User: The target is Imm33 domain-containing immunity protein from Pseudomonadota.

Target sequence: MWPFKKKKEPWEEKFAALGPMVLASDQVMGPNRLPVGFAYRVKPNNPYDTGWIFQSGKESQSVLDDNPPKICPLNSFLKMDPTLSEITDKPVGSAWERDSGDAPWKEVFGFKQRR

Starting binder: MSKKEEEELIQHFLEQLRLFGISEKEVEKAEREIRREVKKIGNPSDKRKRINKIILKVLDKVFERYEKELAKYFQ

Predicted structure:
């Protein structure tokens, strides 16, 4: 019936308990992190994946290409910066920017998404 | 439990760790521990249940270290 097993293994529940995940650039993580200033949503690959990619918006493309993003819990970002909740329900294919952590989100059109 | 089913279960778990974002170093550590413990139990009739218990113990250790690392980023 299912292409996957109907019955989940008992350890799969532990993954679900940490909640959904985003991809985050180095610049929005760590002790000297910048606010998320650019975010876009691609098609999720798996049940844990929201499809969100969070960036500072200040990274060069070469820096992004050379430093793969890290998988992080969305809820950890929401605790750190509740203003991200303003965009987290936005659809796959959308992109969002803001000038600072205090600025309103603005939709970006024509952004060519990357996986 | 067949050898194929055992391998599929172990690989399924390891792939879930990678999708969740656990480093390859930690995945390899988890794999070595799982395979070592699975070798000890031989081939009992309840082998799948016992492998899942081994996986749960290893996962608890992996998540404890993961949460400790996350705390450094979000303090």
């Amino acid at each position: 019936m299912w292409p996957f097993k109907k019955k989940k293994e008992p350890w799969e529940e532990k993954f679900a308990a940490l909640g959904p995940m985003v991809l985050a650039s180095d610049q929005v993580m760590g002790p000297n992190r910048l606010p998320v200033g650019f975010a876009y949503r691609v098609k999720p690959n798996n049940p844990y994946d929201t499809g969100w990619i969070f960036q500072s918006g200040k990274e060069s493309q070469s820096v992004l290409d050379d430093n793969p993003p890290k998988i992080c819990p969305l809820n950890s970002f929401l605790k750190m910066d509740p203003t991200l909740s303003e965009i987290t329900d936005k659809p796959v294919g959308s992109a969002w920017e803001r000038d600072s952590g205090d600025a309103p989100w603005k939709e970006v059109f024509g952004f060519k998404q990357r996986r | 439990m067949s050898k194929k089913e055992e391998e599929e279960l172990i690989q399924h778990f390891l792939e879930q760790l990678r999708l969740f974002g656990i480093s390859e170093k930690e995945v390899e550590k988890a794999e070595r521990e799982i395979r070592r413990e699975v070798k000890k139990i031989g081939n009992p009739s309840d082998k799948r249940k016992r492998i899942n218990k081994i996986i749960l113990k290893v996962l608890d250790k992996v998540f404890e270290r993961y949460e400790k690392e996350l705390a450094k980023y979000f303090q």

All structures and outcomes here are computed predictions, not measurements.

The first trial is L17M. Binder Leu17, in helix 1, rests against target Phe15. What happens?

Reply: Predicted affinity is about the same, so the starting design remains the running best. Met17 has no stable target contact, and binder Leu19 and Leu59 lose target Asn46 and Trp11, respectively. These contacts appear dispensable here.

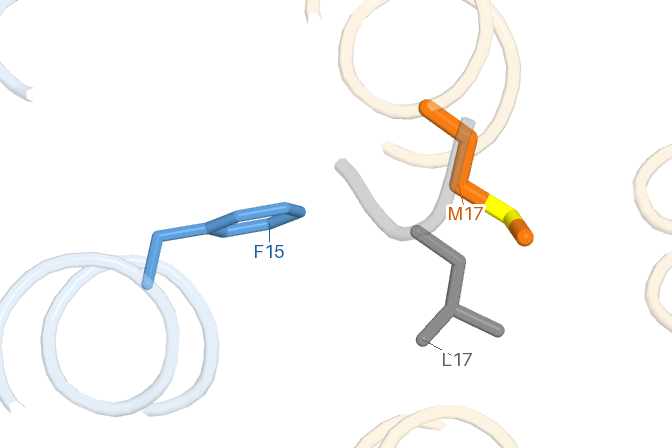
L17M beside target Phe15, with the old side chain gray, the new one orange and target residues blue. The close-ups each come from a single predicted structure, whose polar contacts are dashed; the description keeps to bonds found in a majority of the models.

User: What about Q16W? Binder Gln16 touches target Trp11 and Phe15 and hydrogen-bonds to Tyr48.

Reply: The modelled interaction hardly changes, and the mutation is dropped. Trp16 touches all three target residues plus Glu12, which becomes its hydrogen-bond partner, while binder Leu19 loses target Asn46. Gains and losses may cancel.

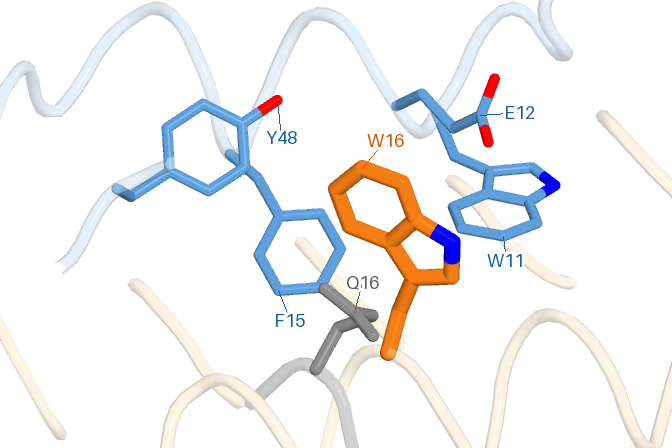
Q16W with target Trp11, Glu12, Phe15 and Tyr48.

User: In helix 3, binder Tyr73 lies against target Met29 and Gly30. What does Y73H do?

Reply: It performs about equally in silico and is not kept. His73 still meets target Met29 and forms a backbone-to-backbone hydrogen bond with Gly30, so a smaller ring seems adequate.

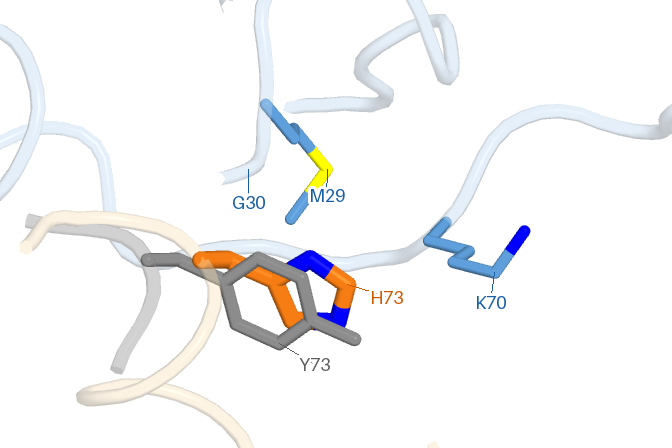
Y73H with target Met29, Gly30 and Lys70.

User: And F20Y/R48L? Binder Phe20 contacts target Phe15, Leu18 and Met21, while binder Arg48 forms a salt bridge with target Glu9.

Reply: Predicted affinity falls sharply, and the pair is discarded. The binder cannot be placed reliably, so its new contacts are unknown. Burying a hydroxyl or removing the salt bridge could each be costly.

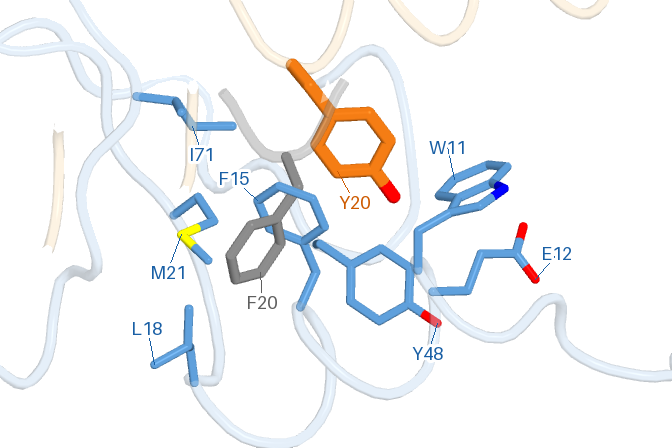
F20Y amid target residues including Phe15, Leu18 and Met21.

User: How does F20D fare, replacing the same ring beside target Phe15, Leu18 and Met21?

Reply: It is expected to be a far weaker binder and is set aside. No dependable bound arrangement emerges. A short, charged aspartate probably suits this hydrophobic patch poorly, because burial strips away its water.

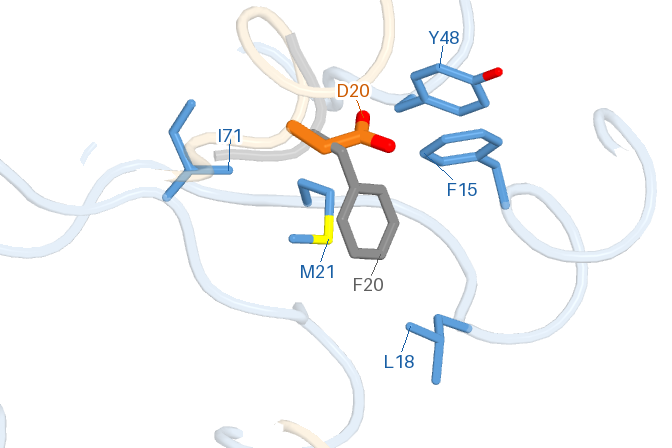
F20D laid onto the earlier design's pose, with target Phe15, Leu18 and Met21.

User: What about Q16P, replacing the glutamine that meets target Trp11, Phe15 and Tyr48?

Reply: Predicted affinity rises greatly, making this the running best. Pro16 touches only target Phe15, and binder Leu59 loses target Trp11, so the contacts do not explain the gain. Proline often bends a helix and might adjust how helix 1 sits.

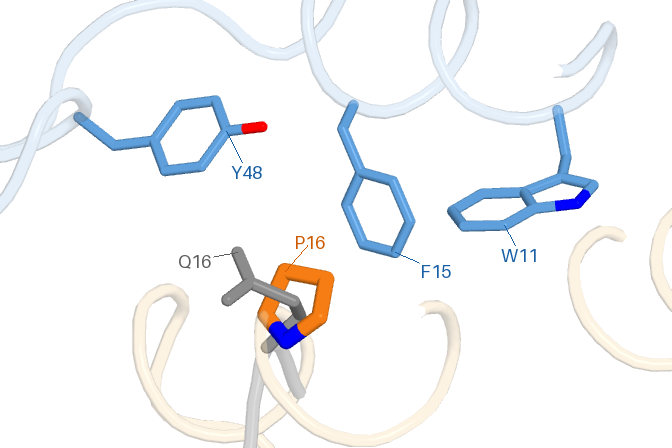
Q16P with target Trp11, Phe15 and Tyr48.

User: Next is F20M/F74L. Binder Phe20 now touches target Phe15, Leu18, Met21 and Tyr48. Binder Phe74, in helix 3, touches target Met29, Cys72, Ser76, Phe77 and Met80.

Reply: The pair underperforms badly in silico and is not kept. Its placement on the target is uncertain. Both patches may prefer a broad aromatic ring, though either mutation could be responsible.

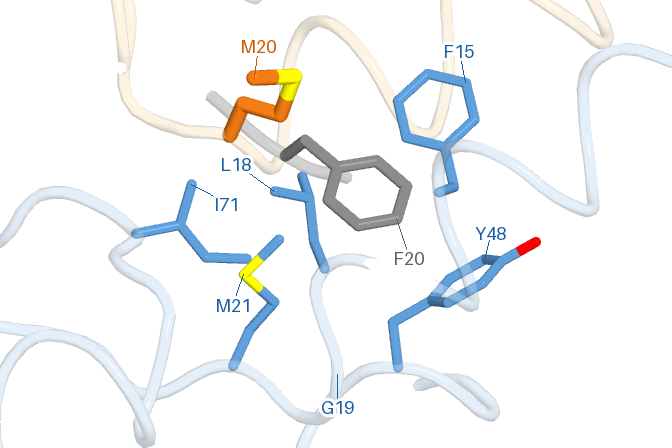
F20M with target Phe15, Leu18, Met21 and Tyr48.

User: Binder His12, in helix 1, leans on target Trp11 and hydrogen-bonds to Glu12. What follows from H12Q?

Reply: The modelled interaction gets much weaker, so histidine stays. Gln12 retains target Trp11 but loses the bond to Glu12. Binder Leu59 and Tyr73 regain target Trp11 and Gly30, respectively, without compensating, which suggests that the bond or the ring matters.

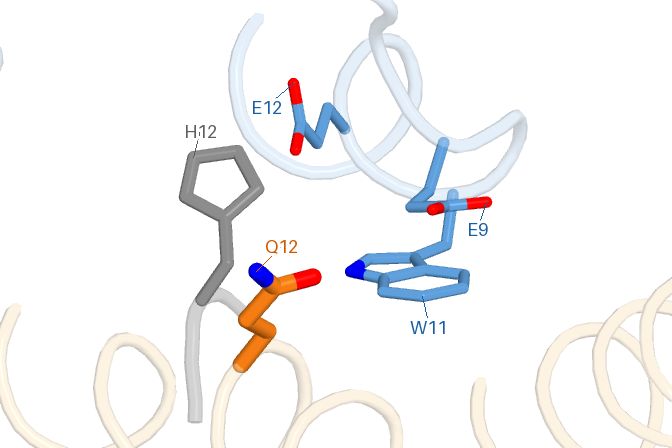
H12Q with target Glu9, Trp11 and Glu12.

User: What does L17F do to the leucine beside target Phe15?

Reply: Predicted affinity drops steeply, and leucine is retained. There is no trustworthy model of the complex. Since methionine is tolerated in the starting design, the trouble may be fitting a bulky, rigid ring.

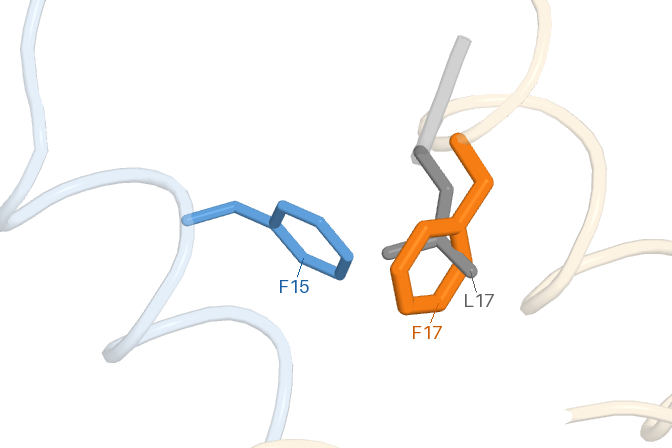
L17F laid onto the earlier design's pose, with target Phe15.

User: And P16A/R18M? Binder Pro16 touches target Phe15, while binder Arg18 only grazes target Ile71.

Reply: This is expected to be a weaker binder, so the running best stands. Ala16 touches target Trp11 and Phe15, Met18 has no lasting contact, and binder Leu19 loses target Tyr48. Removing proline may undo a useful helix shape, but its effect is not isolated.

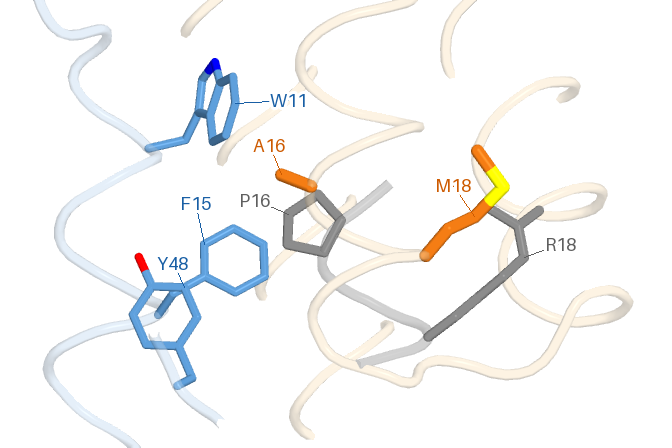
P16A/R18M with target Trp11, Phe15 and Tyr48.

User: Binder Leu19, in helix 1, sits against target Asn46 and Tyr48. How does L19N fare?

Reply: It underperforms by a wide margin in silico and is dropped. Its binding position is unresolved. Polar asparagine probably cannot replace leucine's nonpolar surface against the target's tyrosine, and it is also less suited to a helix.

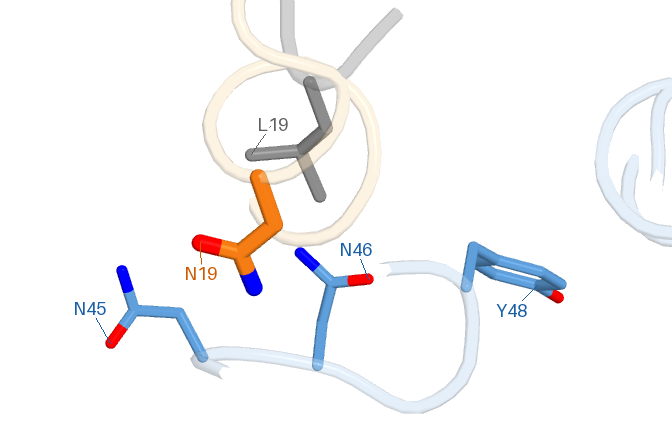
L19N with target Asn45, Asn46 and Tyr48.

User: What about P16E/F63I? Binder Pro16 meets target Phe15, and binder Phe63, in helix 3, meets target Lys14, Phe15 and Leu18.

Reply: Predicted affinity falls, and neither mutation is kept. Glu16 touches target Trp11 and Phe15 and hydrogen-bonds to Tyr48, while Ile63 keeps only target Lys14 and Leu18. Binder His12 loses its bond to target Glu12, and binder Leu19 loses target Asn46 and Tyr48. Those helix 1 losses may explain the decline, though either mutation could contribute.

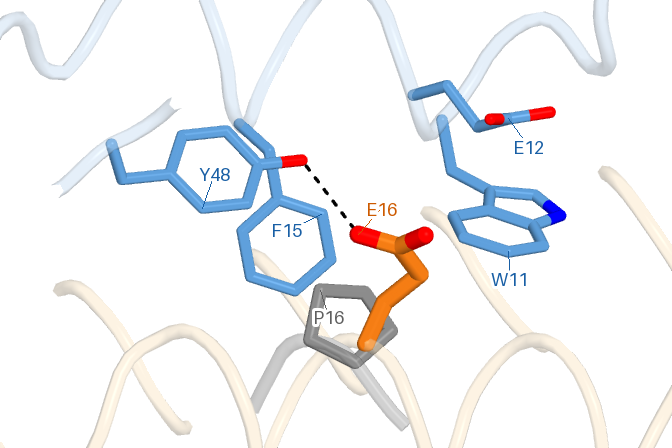
P16E with target Trp11, Glu12, Phe15 and Tyr48.

User: Then F13L/F74M? Binder Phe13, in helix 1, contacts target Trp11 and Phe15, and binder Phe74 occupies the patch around target Phe77.

Reply: The modelled interaction gets far weaker, so both phenylalanines stay. The complex is too uncertain to assign contacts. Smaller, flexible side chains may leave gaps at either site.

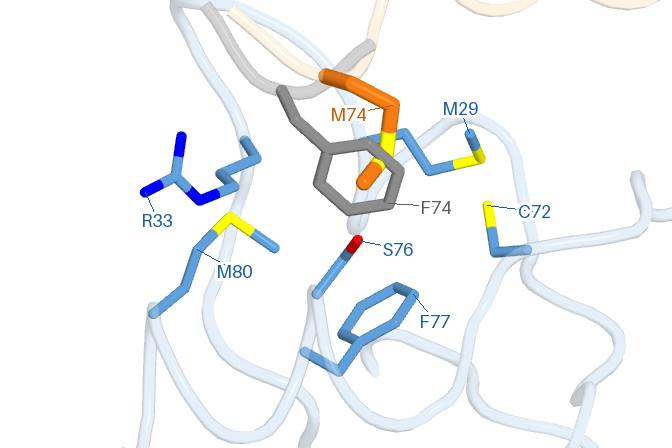
F74M with target Met29, Cys72, Ser76, Phe77 and Met80.

User: What about F63L/E67Q? Binder Phe63 touches target Lys14, Phe15 and Leu18, while binder Glu67, a helical turn away, has no consistent contact.

Reply: The pair outperforms the running best in silico and replaces it. Leu63 keeps target Lys14 and Leu18, and Gln67 just brushes target Leu18. Isoleucine at 63 has the same partners, so contacts alone do not explain this. Leucine may fit the helix well, or removing a charge may help, but neither mutation can be credited alone.

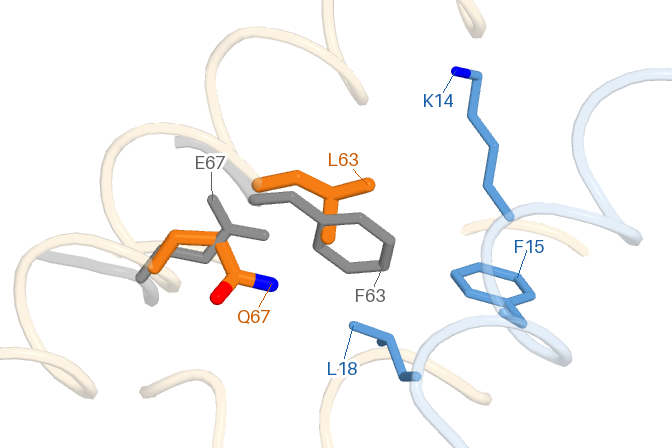
F63L/E67Q with target Lys14, Phe15 and Leu18.

User: And F74W/Q75Y? Binder Phe74 now contacts target Cys72, Ser76, Phe77 and Met80, and the binder's terminal Gln75 grazes target Arg33.

Reply: It is expected to be a much weaker binder and is discarded. Trp74 keeps those four partners and adds target Arg33, while Tyr75 hydrogen-bonds to target Lys79. Binder Tyr73 trades target Lys70 for Gly30. The contacts offer no clear cause, though the larger rings may displace the helix end.

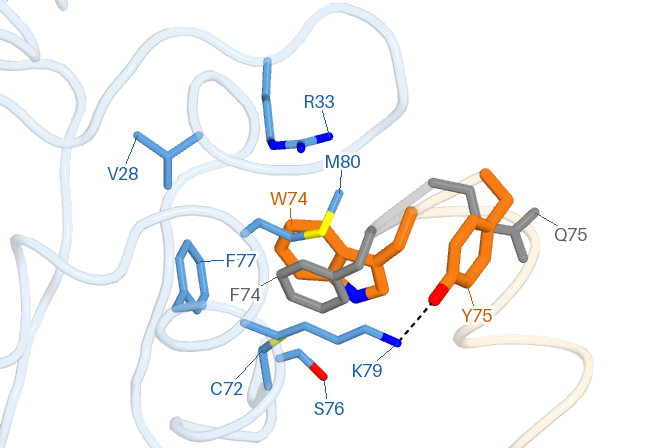
F74W/Q75Y with target Arg33, Cys72, Phe77, Lys79 and Met80.

User: What does H12V do, replacing the histidine that touches target Trp11 and bonds to Glu12?

Reply: Predicted affinity falls a long way, and the running best is unchanged. Val12 touches target Trp11 but cannot hydrogen-bond through its side chain. As with glutamine, losing the link to target Glu12 is a likely cause.

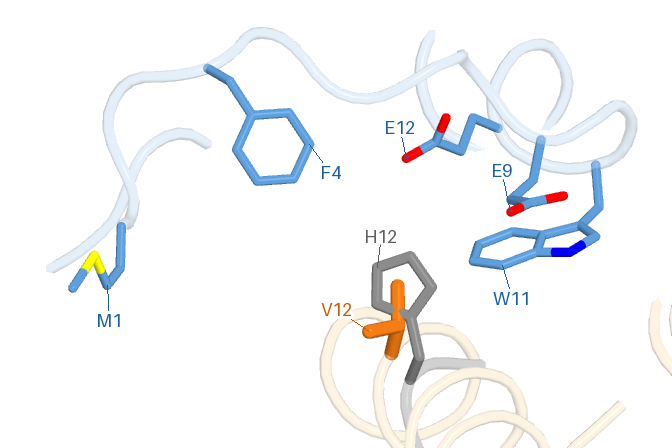
H12V with target Glu9, Trp11 and Glu12.

User: Which design is best overall?

Reply: The one carrying Q16P/F63L/E67Q. It is expected to be a far stronger binder than the start, and its interface is predicted with confidence.

Final binder: MSKKEEEELIQHFLEPLRLFGISEKEVEKAEREIRREVKKIGNPSDKRKRINKIILKVLDKVLERYQKELAKYFQ

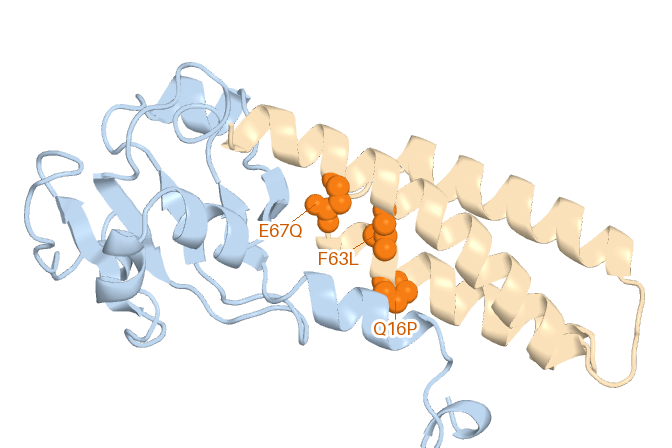
The final complex, with the target pale blue, the binder pale orange and the Q16P/F63L/E67Q side chains as orange spheres.

User: What does this target want from a binder?

Reply: The predictions favor hydrophobic coverage of target Trp11, Phe15 and Leu18 by two binder helices, including Phe13, Leu17 and Phe20 in helix 1 and Ile55, Leu56, Leu59 and Leu63 in helix 3. Binder Leu19 covers target Tyr48, and binder Phe74 fills the patch around target Phe77 and Met80.

Among polar contacts, binder His12 bonding to target Glu12 has the best support. Binder Arg48 and Asp60 form salt bridges with target Glu9 and Lys14, respectively, though neither is tested alone. The predictions also favor binder Pro16, and Leu63 together with Gln67.

They argue against aspartate at binder position 20, asparagine at 19, phenylalanine at 17, and glutamine or valine at 12. Keeping phenylalanine at 13, 20 and 74 looks safest, although the evidence for 13 and 74 comes only from paired mutations.